# Fitting a helical minibinder to a DUF306 strand surface

How can a pair of helices grip a surface that offers few large side chains to hold? On the DUF306 domain-containing protein from Rheinheimera, the site consisted of strands and loops rich in glycine, alanine and serine, with methionines lying among polar and charged groups. A binder had to cover the nonpolar parts while accommodating their hydrogen-bonding neighbors. All structures here were predicted, and all binding outcomes were computed from their interfaces rather than measured.

Target sequence: MITSIRRATLLGATFSFAACQPPGLLSGQYIEVNPAGDDKALSLNFEQGSLSGFTGCNRAMGSFNIDKGELVVSQLAGTMMACSEQAMAREQAFTQFLQNKPLLSIEDKVLVLRKDDTEYRFVAQH

Starting binder: SRYERNLDRFEEFLEDVIENNRLPESLADFYQEKMREIEERLKRDLPPEQRRRIREKKRELKRLYREYLRLKRRQQQ

Each design was made from the best one so far, called the reference, and compared with it. The 77-residue starting binder was the first reference.

## Around the target's Arg59 and Met80

The first design combined Y3H, E33K and R41H. Binder Tyr3 had rested on target Met80, binder Glu33 had formed a salt bridge with target Arg59, and binder Arg41 had lacked a steady partner. The design ranked far worse and could not be placed reliably on the target. Repulsion between the new lysine and target Arg59 was a plausible cause, though the mutations were not separated.

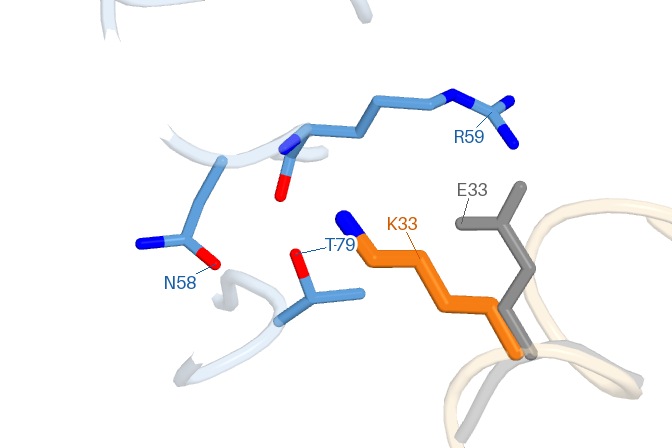
E33K is overlaid on the reference pose, with the old side chain gray, the new one orange, and target Asn58, Arg59 and Thr79 blue. Only one of the repeated predictions is pictured each time, with dashes for its possible hydrogen bonds; some don't hold up in repeat predictions, and the text doesn't count them.

E33R alone replaced the binder's salt-bridge partner for target Arg59. It was computed to be highly unfavorable. Again no dependable binding arrangement emerged, suggesting that a positive charge facing that arginine was enough to disrupt the interface.

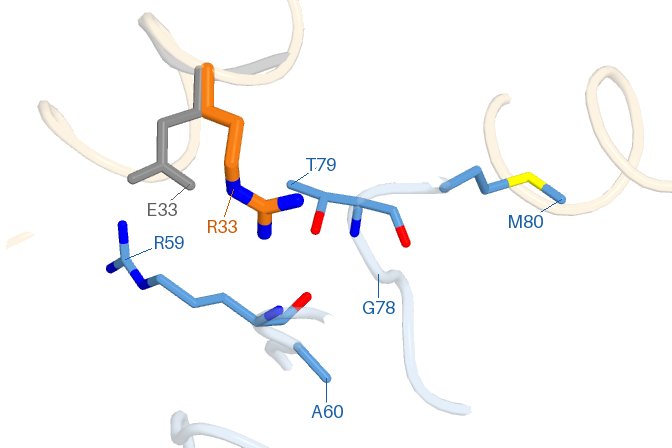
E33R is overlaid on the reference pose near target Arg59, Thr79 and Met80.

R2I changed a residue at the start of binder helix 1 that only grazed target Met80. The ranking was essentially unchanged, and the mutation was not kept. Isoleucine made equally faint contact, probably lying too far out for its hydrophobicity to matter.

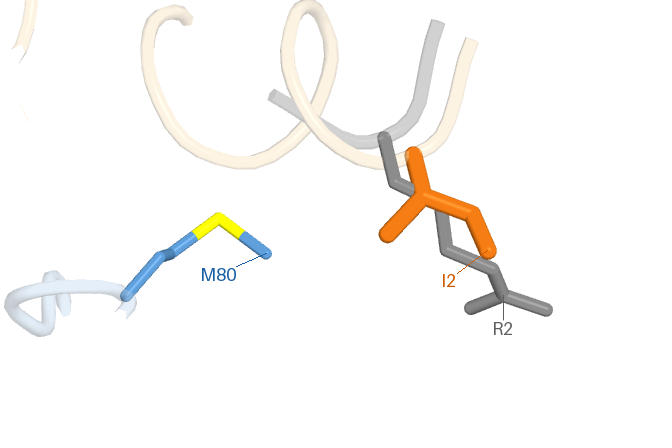
R2I is shown beside target Met80.

Next came N6T, R9A and E33L together. Binder Asn6 had hydrogen-bonded to the target's Gly78 backbone and touched its Met80, binder Arg9 had lain against target Gln75 and Ala77, and binder Glu33 had paired with target Arg59. This design ranked worse. The replacements still packed against those side chains, but the hydrogen bond and salt bridge disappeared, as did the packing of binder Glu37 on target Met80. Nonpolar contact apparently did not repay these losses here.

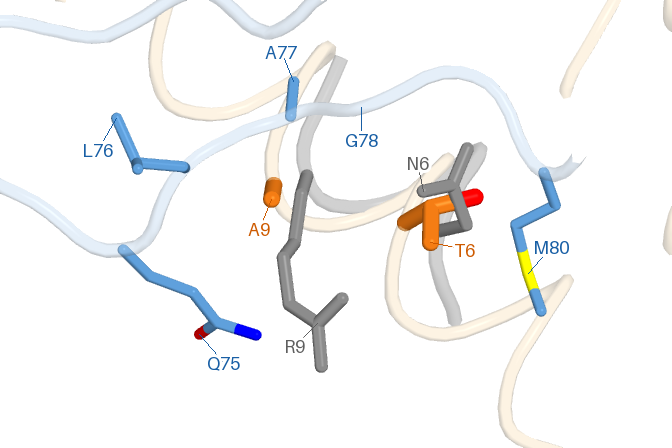
R9A and N6T are shown with target Gln75, Ala77, Gly78 and Met80.

## The start of binder helix 2

L27H replaced a leucine that sat against target Met61. The result ranked far worse. Histidine touched target Ser52 and Met61 and hydrogen-bonded to the target's Leu51 backbone, while binder Asp16 lost its bond to target Ser63 and some helix 1 packing vanished. Burying a polar ring and disturbing other contacts likely cost more than the new bond returned.

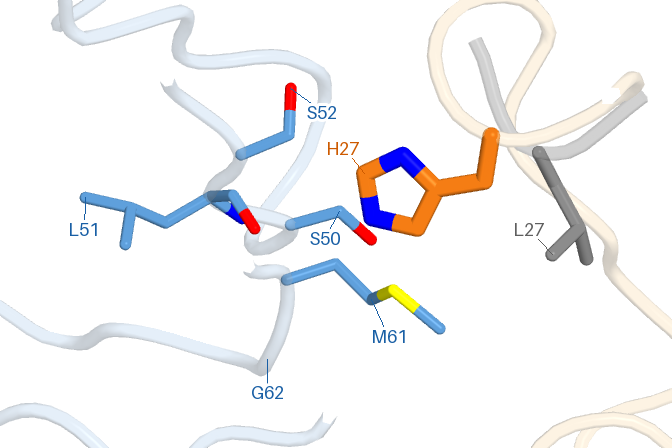
L27H is shown among target Leu51, Ser52 and Met61.

S26K altered a serine that had hydrogen-bonded to target Glu47 and Ser52, also reaching the glutamate through its backbone. The design ranked about level with the reference and was not adopted. Lysine only brushed the surface, but binder Arg22 gained a bond to the target's Gln48 backbone and binder Phe30 reached target Ala77. These gains may have offset the missing serine bonds.

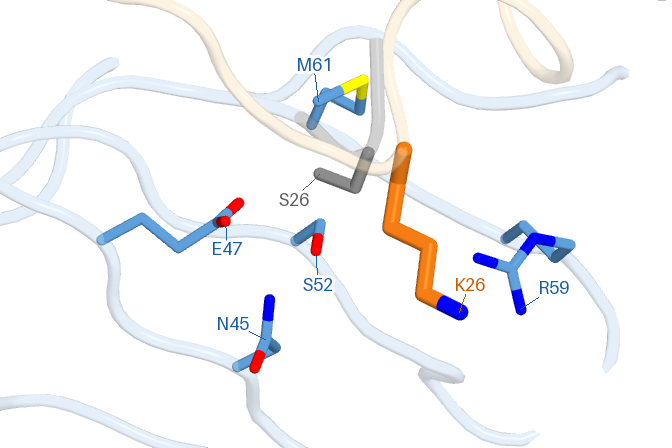
S26K is shown near target Asn45, Glu47 and Ser52.

## Across both binder helices and their connecting loop

R9M, E25L and E33I were introduced together. Binder Arg9 had contacted target Gln75 and Ala77, the backbone of binder Glu25 had bonded to target Glu47, and binder Glu33 had paired with target Arg59. The combination was computed to be strongly unfavorable. With no trustworthy model of the complex, there were no new contacts to explain why.

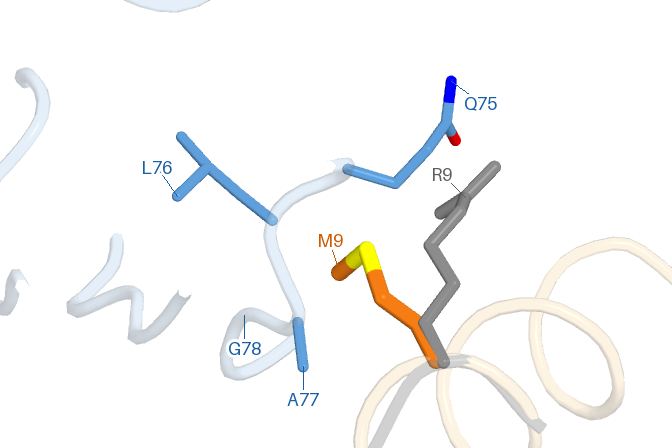
R9M is overlaid on the reference pose beside target Gln75, Leu76 and Ala77.

Another design carried D16S, F30Y and E37I. Binder Asp16 had bonded to target Ser63, and binder Phe30 had covered target Arg59, Ala60, Met61 and Gly78. Binder Glu37 had packed along target Thr79 and Met80, hydrogen-bonding to the latter's backbone. The design ranked far worse, and its placement was uncertain. Lost hydrogen bonds or a buried tyrosine hydroxyl could each have contributed.

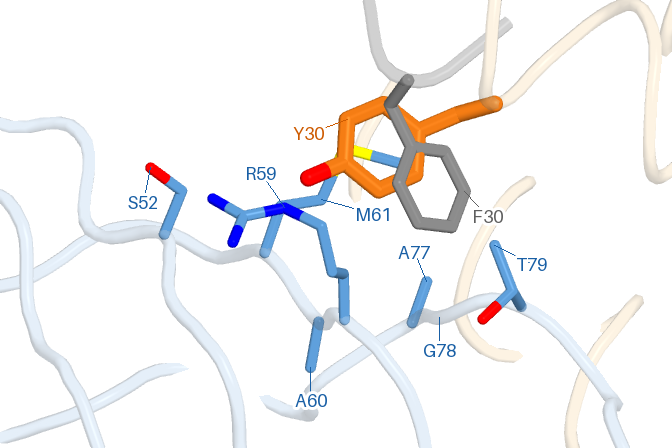
F30Y is shown with target Arg59, Ala60, Met61 and Gly78.

Y3M, P24F and E33D changed the tyrosine on target Met80, the loop proline against target Glu47 and Ser50, and the glutamate paired with target Arg59. Together they ranked far worse. Methionine preserved the packing, aspartate preserved the salt bridge, and phenylalanine spread onto target Leu51, Ser52 and Met61. However, binder Ser26 lost its bonds to target Glu47, so exchanging a rigid proline for a bulky ring may have distorted the loop.

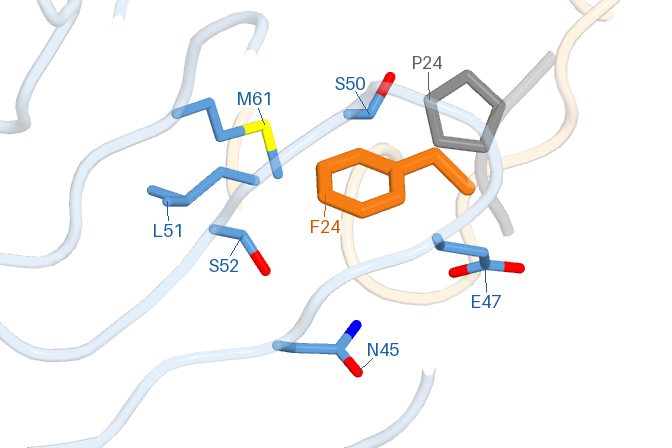
P24F is shown against target Glu47, Ser50, Leu51, Ser52 and Met61.

## Around the target's Met61 and Thr79

F13H exchanged a helix 1 phenylalanine lying over target Ser50, Met61 and Gly62. The mutation was computed to be unfavorable. Histidine retained those contacts and added a hydrogen bond to target Ser63, but stripping water from its polar ring probably outweighed that gain.

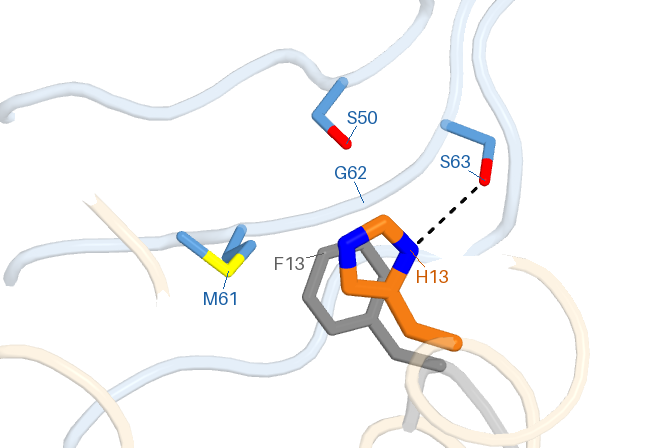
F13H is shown over target Ser50, Met61, Gly62 and Ser63.

In helix 2, E37V replaced the glutamate that lay along target Thr79 and Met80 and bonded to the Met80 backbone. It ranked far worse. Valine made no lasting target contact, and even the distant binder Pro24 lost its packing on target Glu47 and Ser50. The short, nonpolar side chain seemingly could not replace an anchor that helped position the whole binder.

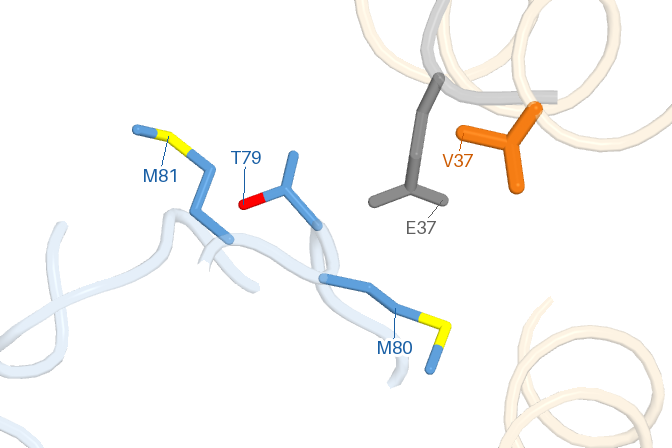
E37V is shown near target Thr79, Met80 and Met81.

F13L revisited the phenylalanine over target Ser50, Met61 and Gly62. This design ranked better and became the reference. Leucine stayed on target Met61 and Gly62 while trading Ser50 for Ala77, which binder Phe30 now also reached. Taken with F13H, this suggested that the patch suited a compact aliphatic group more than either ring.

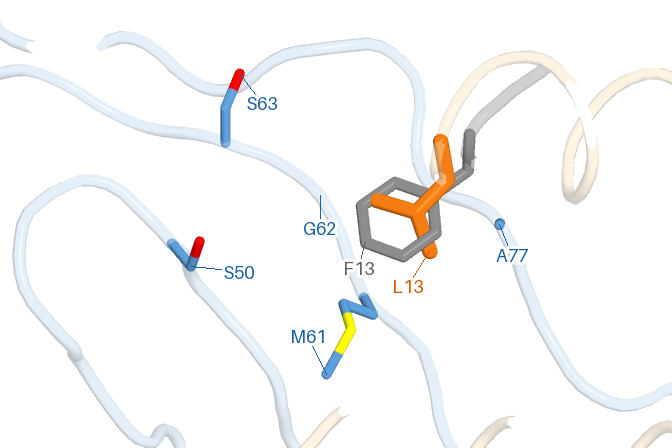
F13L is shown with target Ser50, Met61, Gly62 and Ala77.

On that background, K34M changed a helix 2 lysine that had bonded to the target's Gly78 backbone and leaned on its Thr79. It was computed to be favorable and joined F13L in the reference. Methionine only skimmed those residues, but the backbone of binder Leu23 gained a bond to target Gln48, and binder Glu37 gained packing on target Thr79. Avoiding a partly buried charge may have helped, since the methionine's own contacts did not explain the gain.

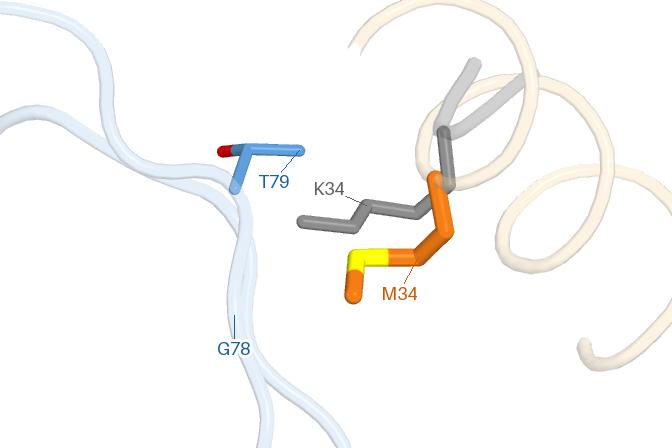
K34M is shown beside target Gly78 and Thr79.

## Binder helix 1 and its neighbors

V17T added a hydroxyl at a helix 1 position that had scarcely reached target Ser50. The ranking hardly moved, so valine stayed. Threonine had no persistent target contact, consistent with a peripheral position, although binder Arg9 picked up a bond to the target's Leu76 backbone.

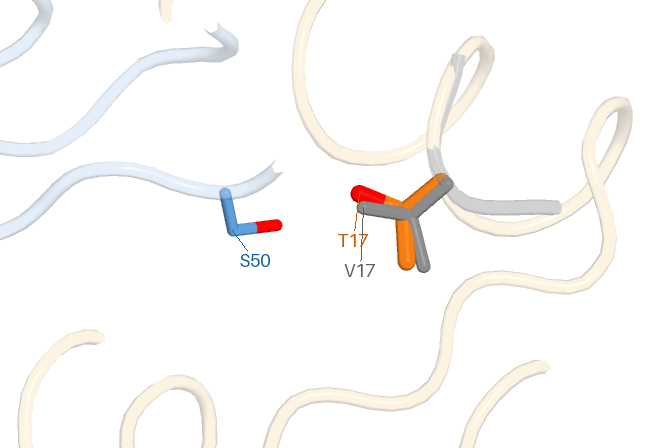
V17T is shown near target Ser50.

N6T, D16N and E33L followed as a group. Binder Asn6 had engaged the target's Gly78 backbone and Met80, binder Asp16 had bonded to target Ser63, and binder Glu33 had paired with target Arg59 while touching target Thr79. The design ranked better, and all three mutations entered the reference. Threonine preserved its predecessor's interactions, asparagine bonded to target Gln75 instead, and leucine packed against target Arg59. Binder Met34 also settled onto target Thr79.

N6T and E33L had earlier ranked worse alongside R9A, with the bond to target Gly78 missing. Here binder Arg9 remained, and F13L, K34M and D16N were present. Context likely mattered, and no single mutation could be credited.

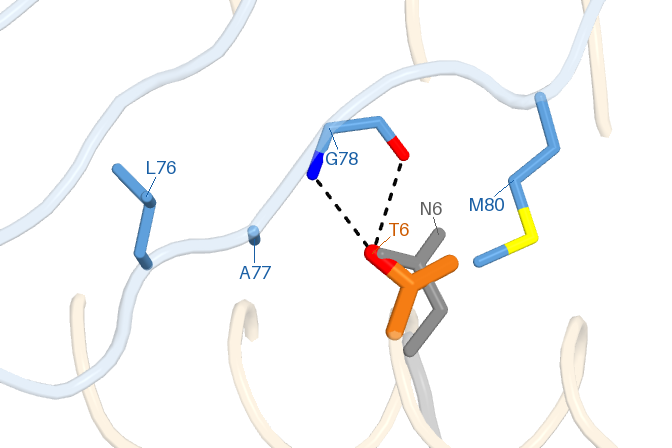
N6T is shown with target Leu76, Ala77, Gly78 and Met80.

F10W, L23M and F30W were then combined. Binder Phe10 had lightly touched target Ala77, the backbone of binder Leu23 had bonded to target Gln48, and binder Phe30 had covered target Ala60, Met61, Ala77 and Gly78. The design ranked far worse. Binder Trp10 bonded to the target's Gly78 backbone while binder Thr6 lost its bond there, and binder Trp30 shifted toward target Arg59 and Thr79. Binder Met23 merely grazed target Gln48, and binder Arg9 came away from target Gln75 and Leu76. The larger rings may have crowded an already close fit.

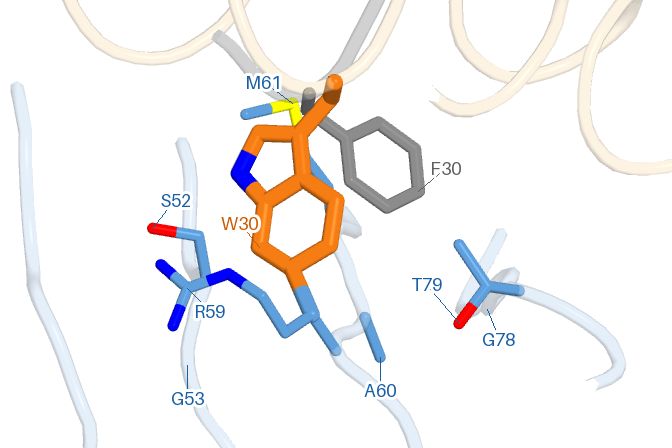
F30W is shown among target Arg59, Ala60, Met61 and Thr79.

## The whole interface

The best design carried N6T, F13L, D16N, E33L and K34M. It ranked far better than the starting binder, and its interface was predicted with confidence.

Final binder: SRYERTLDRFEELLENVIENNRLPESLADFYQLMMREIEERLKRDLPPEQRRRIREKKRELKRLYREYLRLKRRQQQ

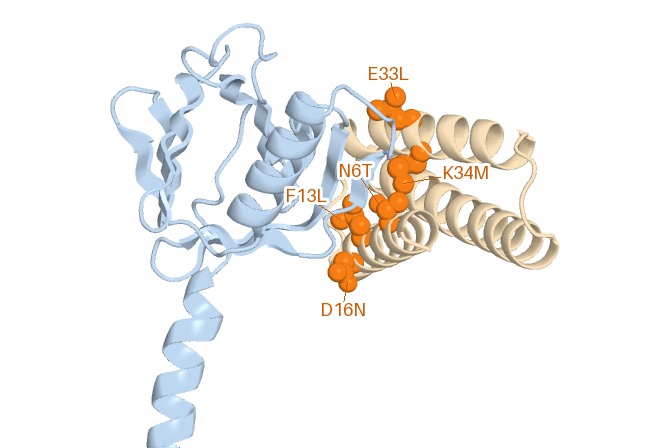
The final complex is shown with the target pale blue, the binder pale orange, and side chains that differ from the start as orange spheres.

The predictions favored a nonpolar center of moderate bulk, with binder Leu13, Leu27 and Phe30 gathered around target Met61 and its small neighbors. Beside target Thr79, they preferred methionine to lysine at binder position 34. Position 33 accommodated glutamate or, in a suitable background, leucine against target Arg59.

Around that center, the favored design placed polar groups on the target's backbone, with binder Thr6 at target Gly78 and binder Glu37 and Arg41 at target Met80. Binder Arg9 and Asn16 met target Gln75, while binder residues 22 to 26 held target Glu47 and Gln48. Binder positions 2, 17 and 26 tolerated the substitutions tried.

The predictions argued most directly against a positive charge at binder position 33, histidine at 13 or 27, and a short nonpolar side chain at 37. Larger rings at 10, 24 and 30 also looked risky, although they appeared only alongside other mutations.